The target was a bacterial 4-vinyl reductase 4VR domain-containing protein.

Target sequence: MTQQDSPYNRLSLLNAVVIGFMVGTYEVMGRGGTQAIINMSGQYVGREILRFAAAHGEPIRTPDELCAFLIREGLTNQLELSESEEGFHTRIAHCRICPKKVGRYSFDGTACPWGGILAGALEQITGQRFSCTPRLTPGDICEIDLRRTG

Starting minibinder: DDDRKEKAKKLLEFIKDAIEFLKELIEEEKEEEKEDGNGSGDIFILIVLLFLEQYAKIAISVLPPILN

Here is the predicted structure of the unmutated complex.
């Protein structure tokens, strides 16, 4: 049991800041610019997840280990990575980090950090670079294509 | 256009203020992780904070050219 804090829990406030950043950049630089920043930020976080796991004696060395770690740590409930010649196809659901759940914002595009997170983590695991194309279906299974680019 | 530049200015000011606050929260979460919370919620919050910090850093670097 954690102690009582202010009337706002910390996660709800952080999600509001996430939405504020994304709406703000969307209004200034549009869908493409916002998605680029989301992807770059996600890539950083993906690398940091691997550093965290290694620092705690649980290095993540394969895509299957990545999925197991993310599910075990509660970042998502369902995550499947299917490898092909072009890269990875991702099916993901019940993400704990989903900007569209807070404030009910809907961009005329996608605002999903998971494409970048997976791309950054898989780059560290495989030594290959990936681009991502998310297809978001809030409330349903979302699909993300991760294409090798070098 | 002038409307887009005004929005970019306001966004830049907001993000600059937020990044200093985020740095402090990140340090607090790192200290809590060392003290060993038994829940995955601690890593979850840290990951959200790191995402926001990186987002802020990138936005700070790309928004000033729009103001020119």
């Amino acid at each position: 049991m954690t102690q009582q804090d202010s009337p706002y829990n910390r996660l709800s406030l952080l999600n509001a800041v996430v939405i504020g950043f994304m709406v703000g950049t969307y209004e200034v630089m549009g869908r493409g610019g916002t998605q680029a920043i989301i992807n770059m930020s996600g890539q950083y976080v993906g690398r940091e997840i691997l550093r965290f796991a290694a620092a705690h004696g649980e290095p993540i060395r394969t895509p299957d280990e990545l999925c197991a770690f993310l599910i075990r740590e509660g970042l998502t409930n369902q995550l499947e990575l299917s490898e092909s010649e072009e890269g990875f196809h991702t099916r993901i659901a019940h993400c704990r980090i989903c900007p569209k759940k807070v404030g009910r914002y809907s961009f005329d595009g996608t605002a999903c950090p998971w494409g970048g997170i997976l791309a950054g983590a898989l780059e560290q695991i495989t030594g290959q670079r990936f681009s991502c194309t998310p297809r978001l279906t809030p409330g349903d299974i979302c699909e993300i294509d991760l294409r090798r680019t070098g | 256009d002038d409307d887009r530049k005004e929005k970019a200015k306001k966004l830049l000011e907001f993000i600059k203020d937020a990044i200093e606050f985020l740095k402090e929260l990140i340090e607090e979460e790192k200290e809590e992780e060392k003290e060993d919370g038994n829940g995955s919620g601690d890593i979850f919050i840290l990951i959200v904070l790191l995402f926001l910090e990186q987002y802020a850093k990138i936005a700070i670097s790309v928004l000033p050219p729009i103001l020119n």

All structures here were modeled, so read every effect on binding as a prediction rather than a measurement.

The binder bearing Phe44Pro was predicted to engage the target more tightly than the starting design did. Near the start of the binder's second helix, Phe44 had rested against target Leu11, Leu75, Arg96 and Ile97. Proline kept only the leucines, but binder Ile45, Val48 and Phe51 picked up target Arg10, Leu11 and Val18, respectively, while binder Ile43 lost target Phe69. Proline is well tolerated in a helix's first turn, and its compact ring may have let this helix settle more snugly. This mutant became the current lead.

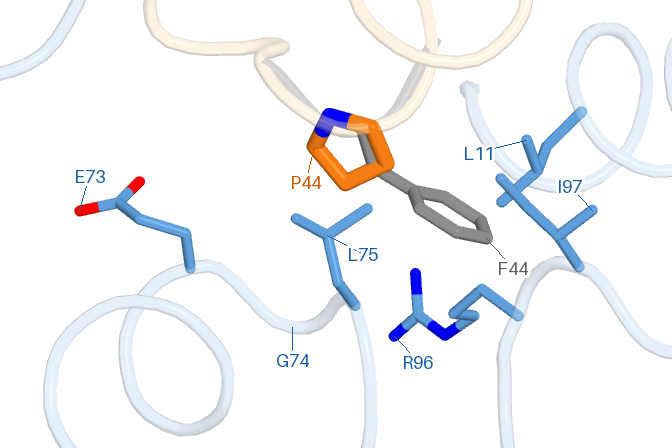
Phe44Pro beside target Leu11, Leu75, Arg96 and Ile97, with the old side chain gray, the new one orange and target residues blue. Here and below, any dashes link polar atoms that lie close in one sampled model; some don't hold up in repeat predictions, and the text doesn't count them.

The computed affinity of the Val48Thr mutant came out about even with the current lead's. In the second helix, valine had touched target Leu11, Leu14 and Ile97, and threonine held on to both leucines. Its similar branched shape probably made the hydroxyl tolerable, but Val48 stayed.

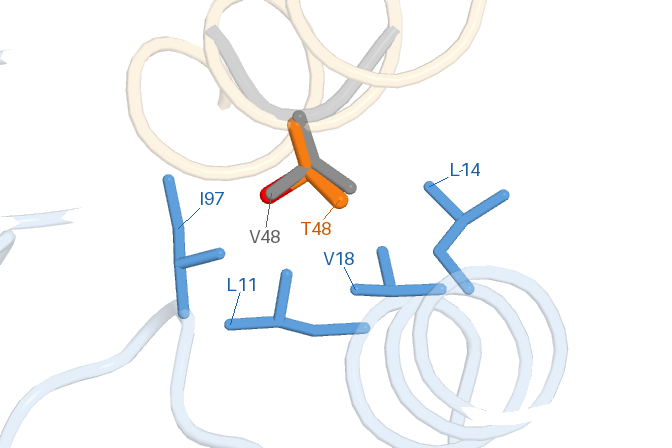
Val48Thr with target Leu11, Leu14, Val18 and Ile97.

In this binder, Pro44Gln + Ala59Asp sharply reduced predicted binding. Pro44 had sat against target Leu11 and Leu75, and Ala59, farther along the second helix, had grazed target Ile37. The mutant could not be placed reliably on the target, so there were no new contacts to read. Both substitutions put polar groups where nonpolar ones had faced greasy surface, and either could have been responsible.

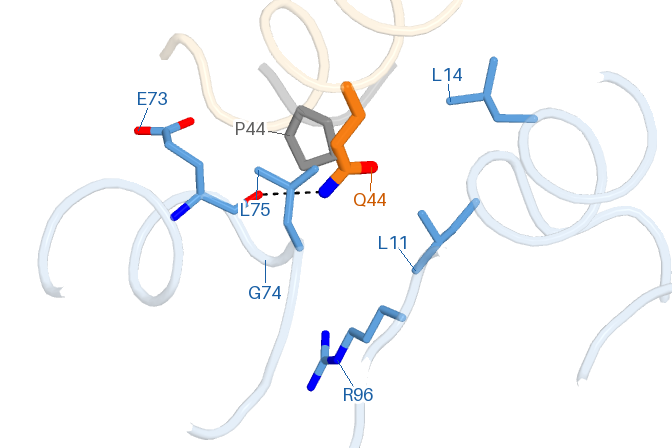
Pro44Gln with target Leu11, Leu14, Leu75 and Arg96.

Calculations indicated that Glu33Gln + Leu49Met was roughly neutral toward complex formation. Glu33, in the first helix, had leaned on target Phe52 and hydrogen-bonded to target His56, whereas glutamine found no lasting partner. Methionine at second-helix position 49 touched target Leu14 just as leucine had. The His56 bond therefore looked dispensable, unless methionine made up for it. Neither substitution was kept.

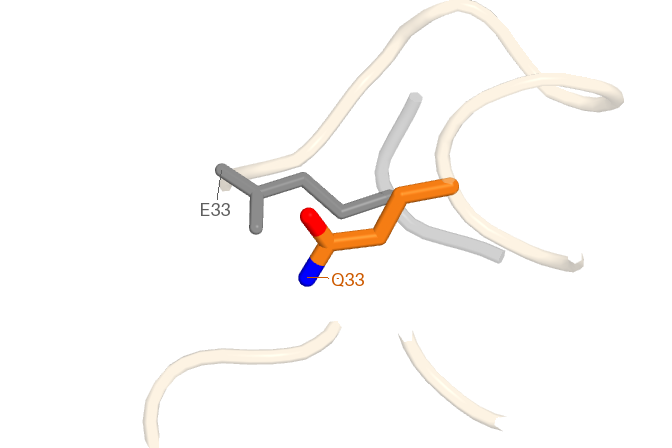
Glu33Gln, with the old binder laid onto the new pose and no target residue near enough to draw.

Against the current lead, Asn38Gln + Ala56Val was predicted to make a poorer binder. Loop position 38 had no persistent target contact with either side chain. In the second helix, valine pressed on target Phe21, which alanine had only brushed, and binder Ile66 came off target Val28. A branched side chain, less suited to a helix, may have crowded this spot, although the pair was not separated.

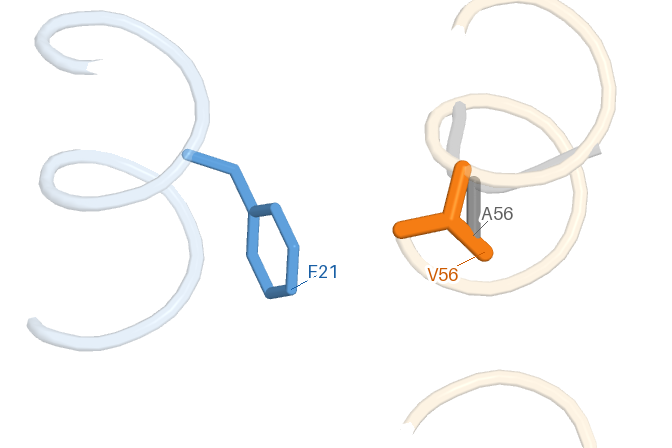
Ala56Val next to target Phe21.

The binder bearing Arg4Phe was expected to hold the target less tightly than the current lead did. Early in the first helix, arginine had donated a hydrogen bond to the backbone of target Val28. Phenylalanine could only lie against that residue. Binder Leu11 gained contact with the same valine and binder Ile66 lost it. An exposed backbone carbonyl seemed better served by a donor than by an aromatic ring.

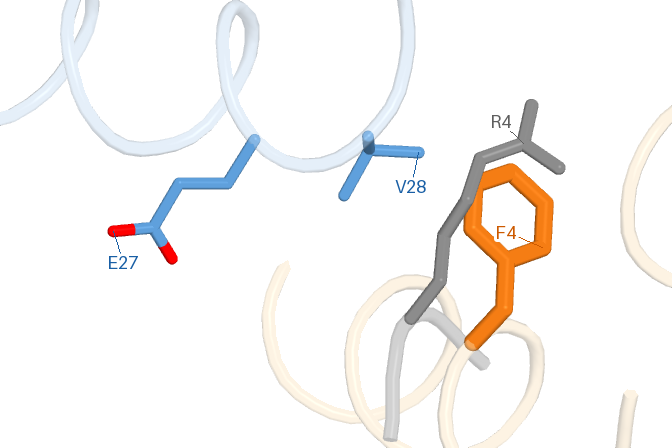
Arg4Phe near target Glu27 and Val28.

The modeled affinity of the Leu52Gln mutant came out level with the current lead's. This second-helix leucine had covered target Val17, Val18 and Phe21. Glutamine lay against target Leu14 and Val18 and hydrogen-bonded to the Leu14 backbone, while binder Leu22 and Ala56 made contact with Phe21. The new bond and the neighbors plausibly offset the lost hydrophobic packing. Leu52 was retained.

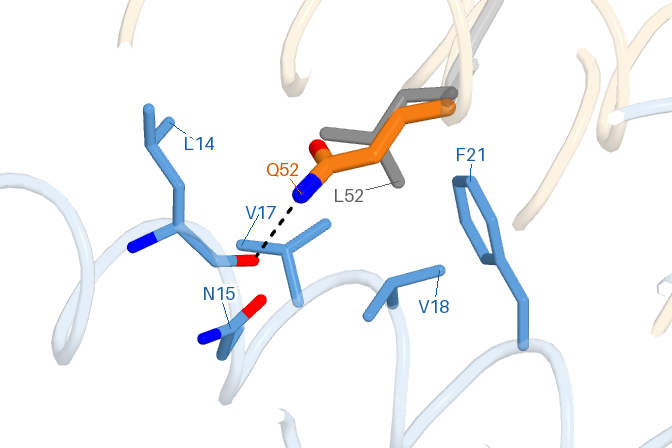
Leu52Gln with target Leu14, Val17, Val18 and Phe21.

Tyr55Phe reduced the predicted binding. From the middle of the second helix, tyrosine had nestled among target Phe21, Met22, Thr25, Ile37, Ile38 and Ser41 and hydrogen-bonded to Thr25. Phenylalanine kept most of that packing and a backbone hydrogen bond with Ser41, but lost the bond to Thr25. Binder Leu63 and Ile66 also slipped off target Val28. Since only a hydroxyl had been removed, its bond probably helped hold the helix in position.

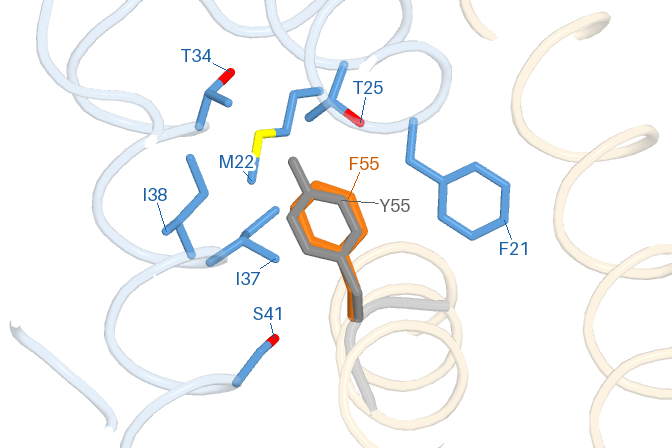
Tyr55Phe among target Phe21, Met22, Thr25, Ile37, Ile38 and Ser41.

According to the calculations, Ala18Ile + Leu63Ala disfavored complex formation. First-helix position 18 only skimmed target Phe21 with either side chain. Late in the second helix, Leu63 had covered target Val28 and Met29, which alanine could not reach. Binder Phe14 also lost target Phe21, and binder Ile66 lost Val28. Shortening Leu63 was a plausible cause, but extra bulk at 18 could also have disturbed the helices.

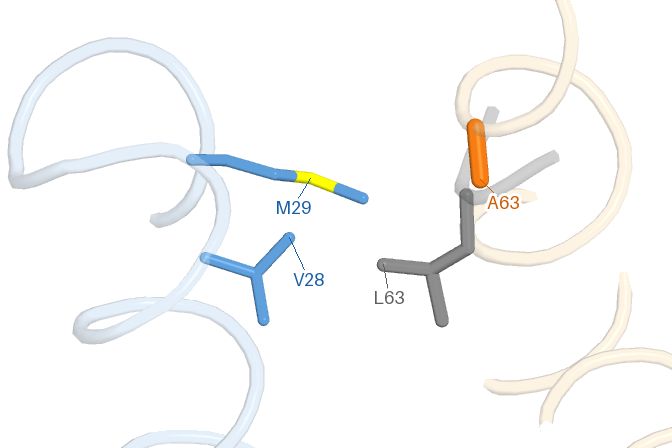
Leu63Ala beside target Val28 and Met29.

Ile43Val was predicted to leave the binder about as good as the current lead. At the start of the second helix, both side chains rested on target Phe52 and Glu73. Isoleucine's extra carbon apparently added little, and the lead stayed as it was.

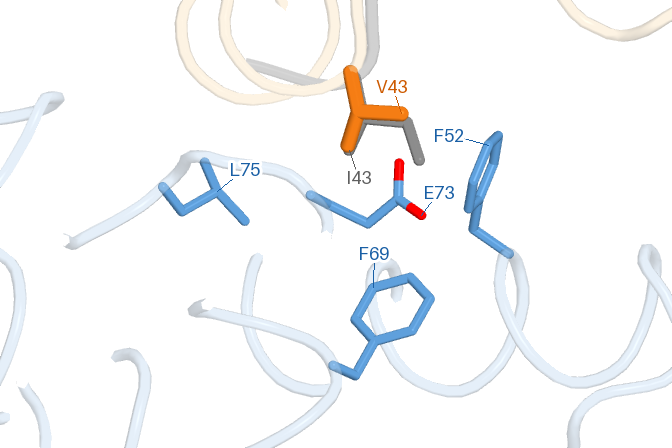
Ile43Val with target Phe52, Phe69, Glu73 and Leu75.

The binder bearing Leu63Ile was modeled as engaging the target about as tightly as the current lead did. Isoleucine gave up target Val28 but, unlike the earlier alanine, still reached target Met29. A sizable hydrophobic side chain seemed sufficient here, whatever its branching. Leu63 remained.

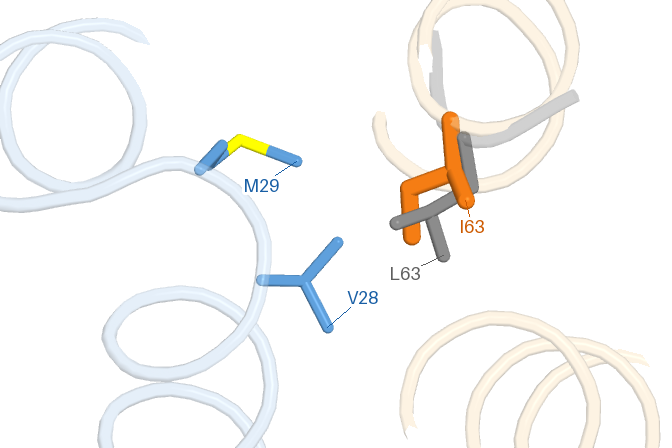
Leu63Ile beside target Val28 and Met29.

The predicted affinity of the Asn38Thr mutant, set against the current lead, came out even. Neither side chain made lasting contact with the target from the loop between the helices. That tolerance cast more suspicion on Ala56Val in the earlier pair, without proving the point. Asn38 stayed.

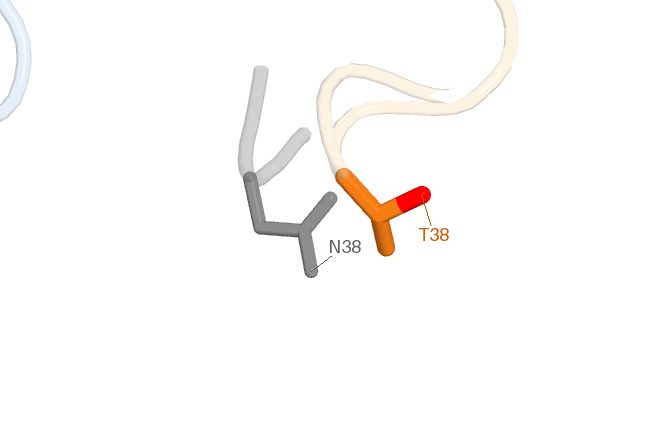
Asn38Thr, with no target residue near enough to draw.

In this binder, Ile15Phe + Ile58Val boosted predicted binding. In the first helix, Ile15 had touched target Phe21, and the larger phenylalanine reached target Thr25 as well. In the second, valine preserved isoleucine's contacts with target Ile37 and Met40. Target Val28 gained binder Leu11 as a partner but lost binder Ala8 and Leu63. Broader aromatic coverage was an appealing explanation, though neither substitution was tested alone. Both joined Pro44 in the new current lead.

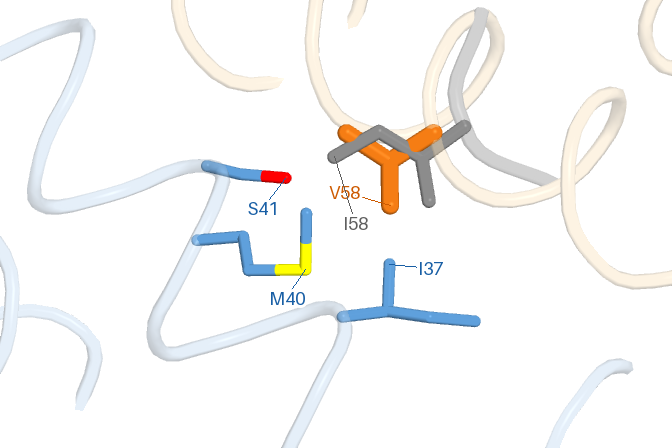
Ile58Val with target Ile37, Met40 and Ser41.

The calculations showed Lys30Glu + Gln54His to be about neutral toward complex formation. First-helix position 30 had no regular target partner with either charge. In the second helix, histidine lay against target Ser41 and Tyr44 as glutamine had, suggesting that either polar side chain suited this spot. Binder Tyr55 gained packing on Ser41, and binder Arg4 lost its packing on target Val28. The pair was not carried forward.

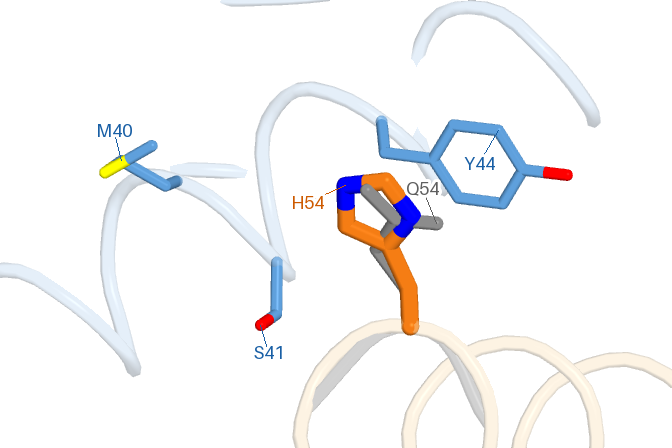
Gln54His with target Met40, Ser41 and Tyr44.

Against the current lead, Leu22Asp was predicted to give a poorer binder. This first-helix leucine had rested on target Phe21, while aspartate made no stable contact. Arg4 again lost its packing on target Val28, but that had been tolerated in the previous mutant. The likelier problem was a short, charged side chain that left the aromatic ring less covered and may have unsettled the binder's own core.

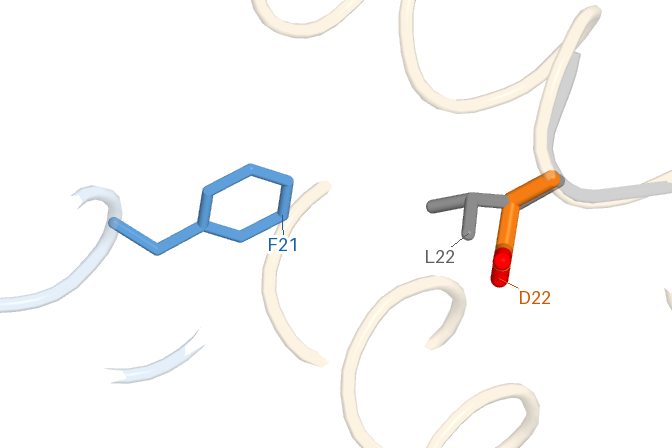
Leu22Asp next to target Phe21.

The binder bearing Lys30Glu alone was expected to engage the target about as tightly as the current lead did. Position 30 again stayed clear of the target, and binder Ala8 regained target Val28 without evident benefit. This suggested that Gln54His had also been close to neutral. Lys30 was kept.

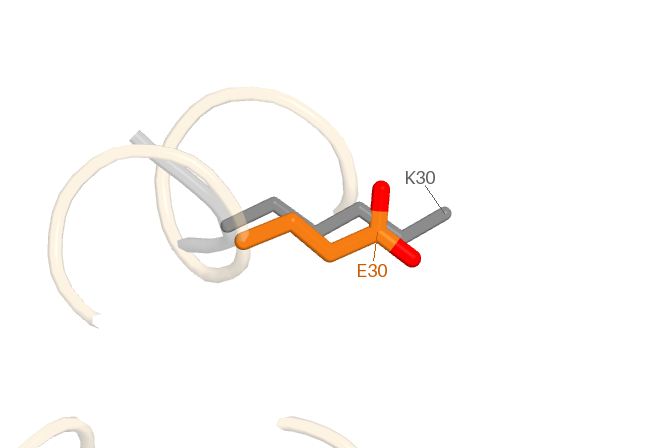
Lys30Glu, with no target residue close enough to be shown.

The best design overall carried Ile15Phe + Phe44Pro + Ile58Val. It was predicted to bind far better than the starting design, with a confidently modeled interface.

Final minibinder: DDDRKEKAKKLLEFFKDAIEFLKELIEEEKEEEKEDGNGSGDIPILIVLLFLEQYAKVAISVLPPILN

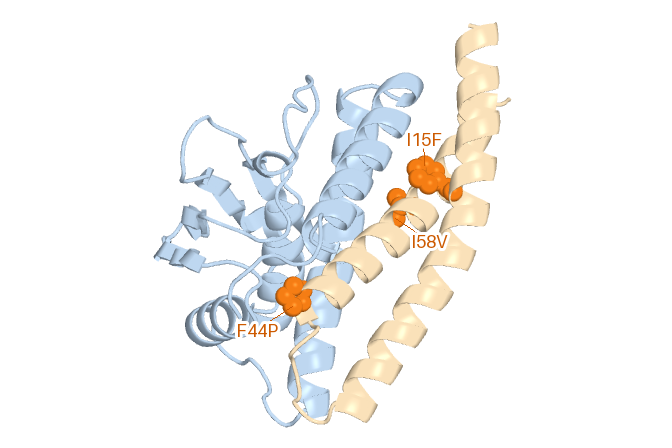
The whole final complex, with the target pale blue, the binder pale orange and the side chains that differ from the start as orange spheres.

Taken together, the predictions favored a largely hydrophobic face with a few well-placed hydrogen bonds. The binder's second helix carried most of it. Compact Pro44 and aliphatic Ile45, Ile47, Val48 and Leu49 covered the patch around target Leu11, Leu14, Leu75 and Ile97. Binder Phe51, which was never varied, sat among target Val18, Ile38, Val45 and Pro113. Position 55 preferred tyrosine, with its hydroxyl bonded to target Thr25. Binder Val58, Val62, Leu63 and Ile66 continued the nonpolar strip over target Ile37, Met40, Met29 and Val28. On the first helix, the predictions favored a donor such as Arg4 for the target's Val28 backbone, and sizable hydrophobic side chains at 14, 15 and 22 around target Phe21, with Phe15 supported only alongside Val58.

The models argued against a negative charge at binder position 22, an aromatic ring in place of Arg4, and removal of the Tyr55 hydroxyl. On the weaker evidence of paired substitutions, they also discouraged polar residues at 44 and 59, extra bulk at 18 and 56, and a short side chain at 63. Binder positions 30 and 38 looked permissive, and 43, 48, 52 and 54 accepted the replacements tried with no predicted gain.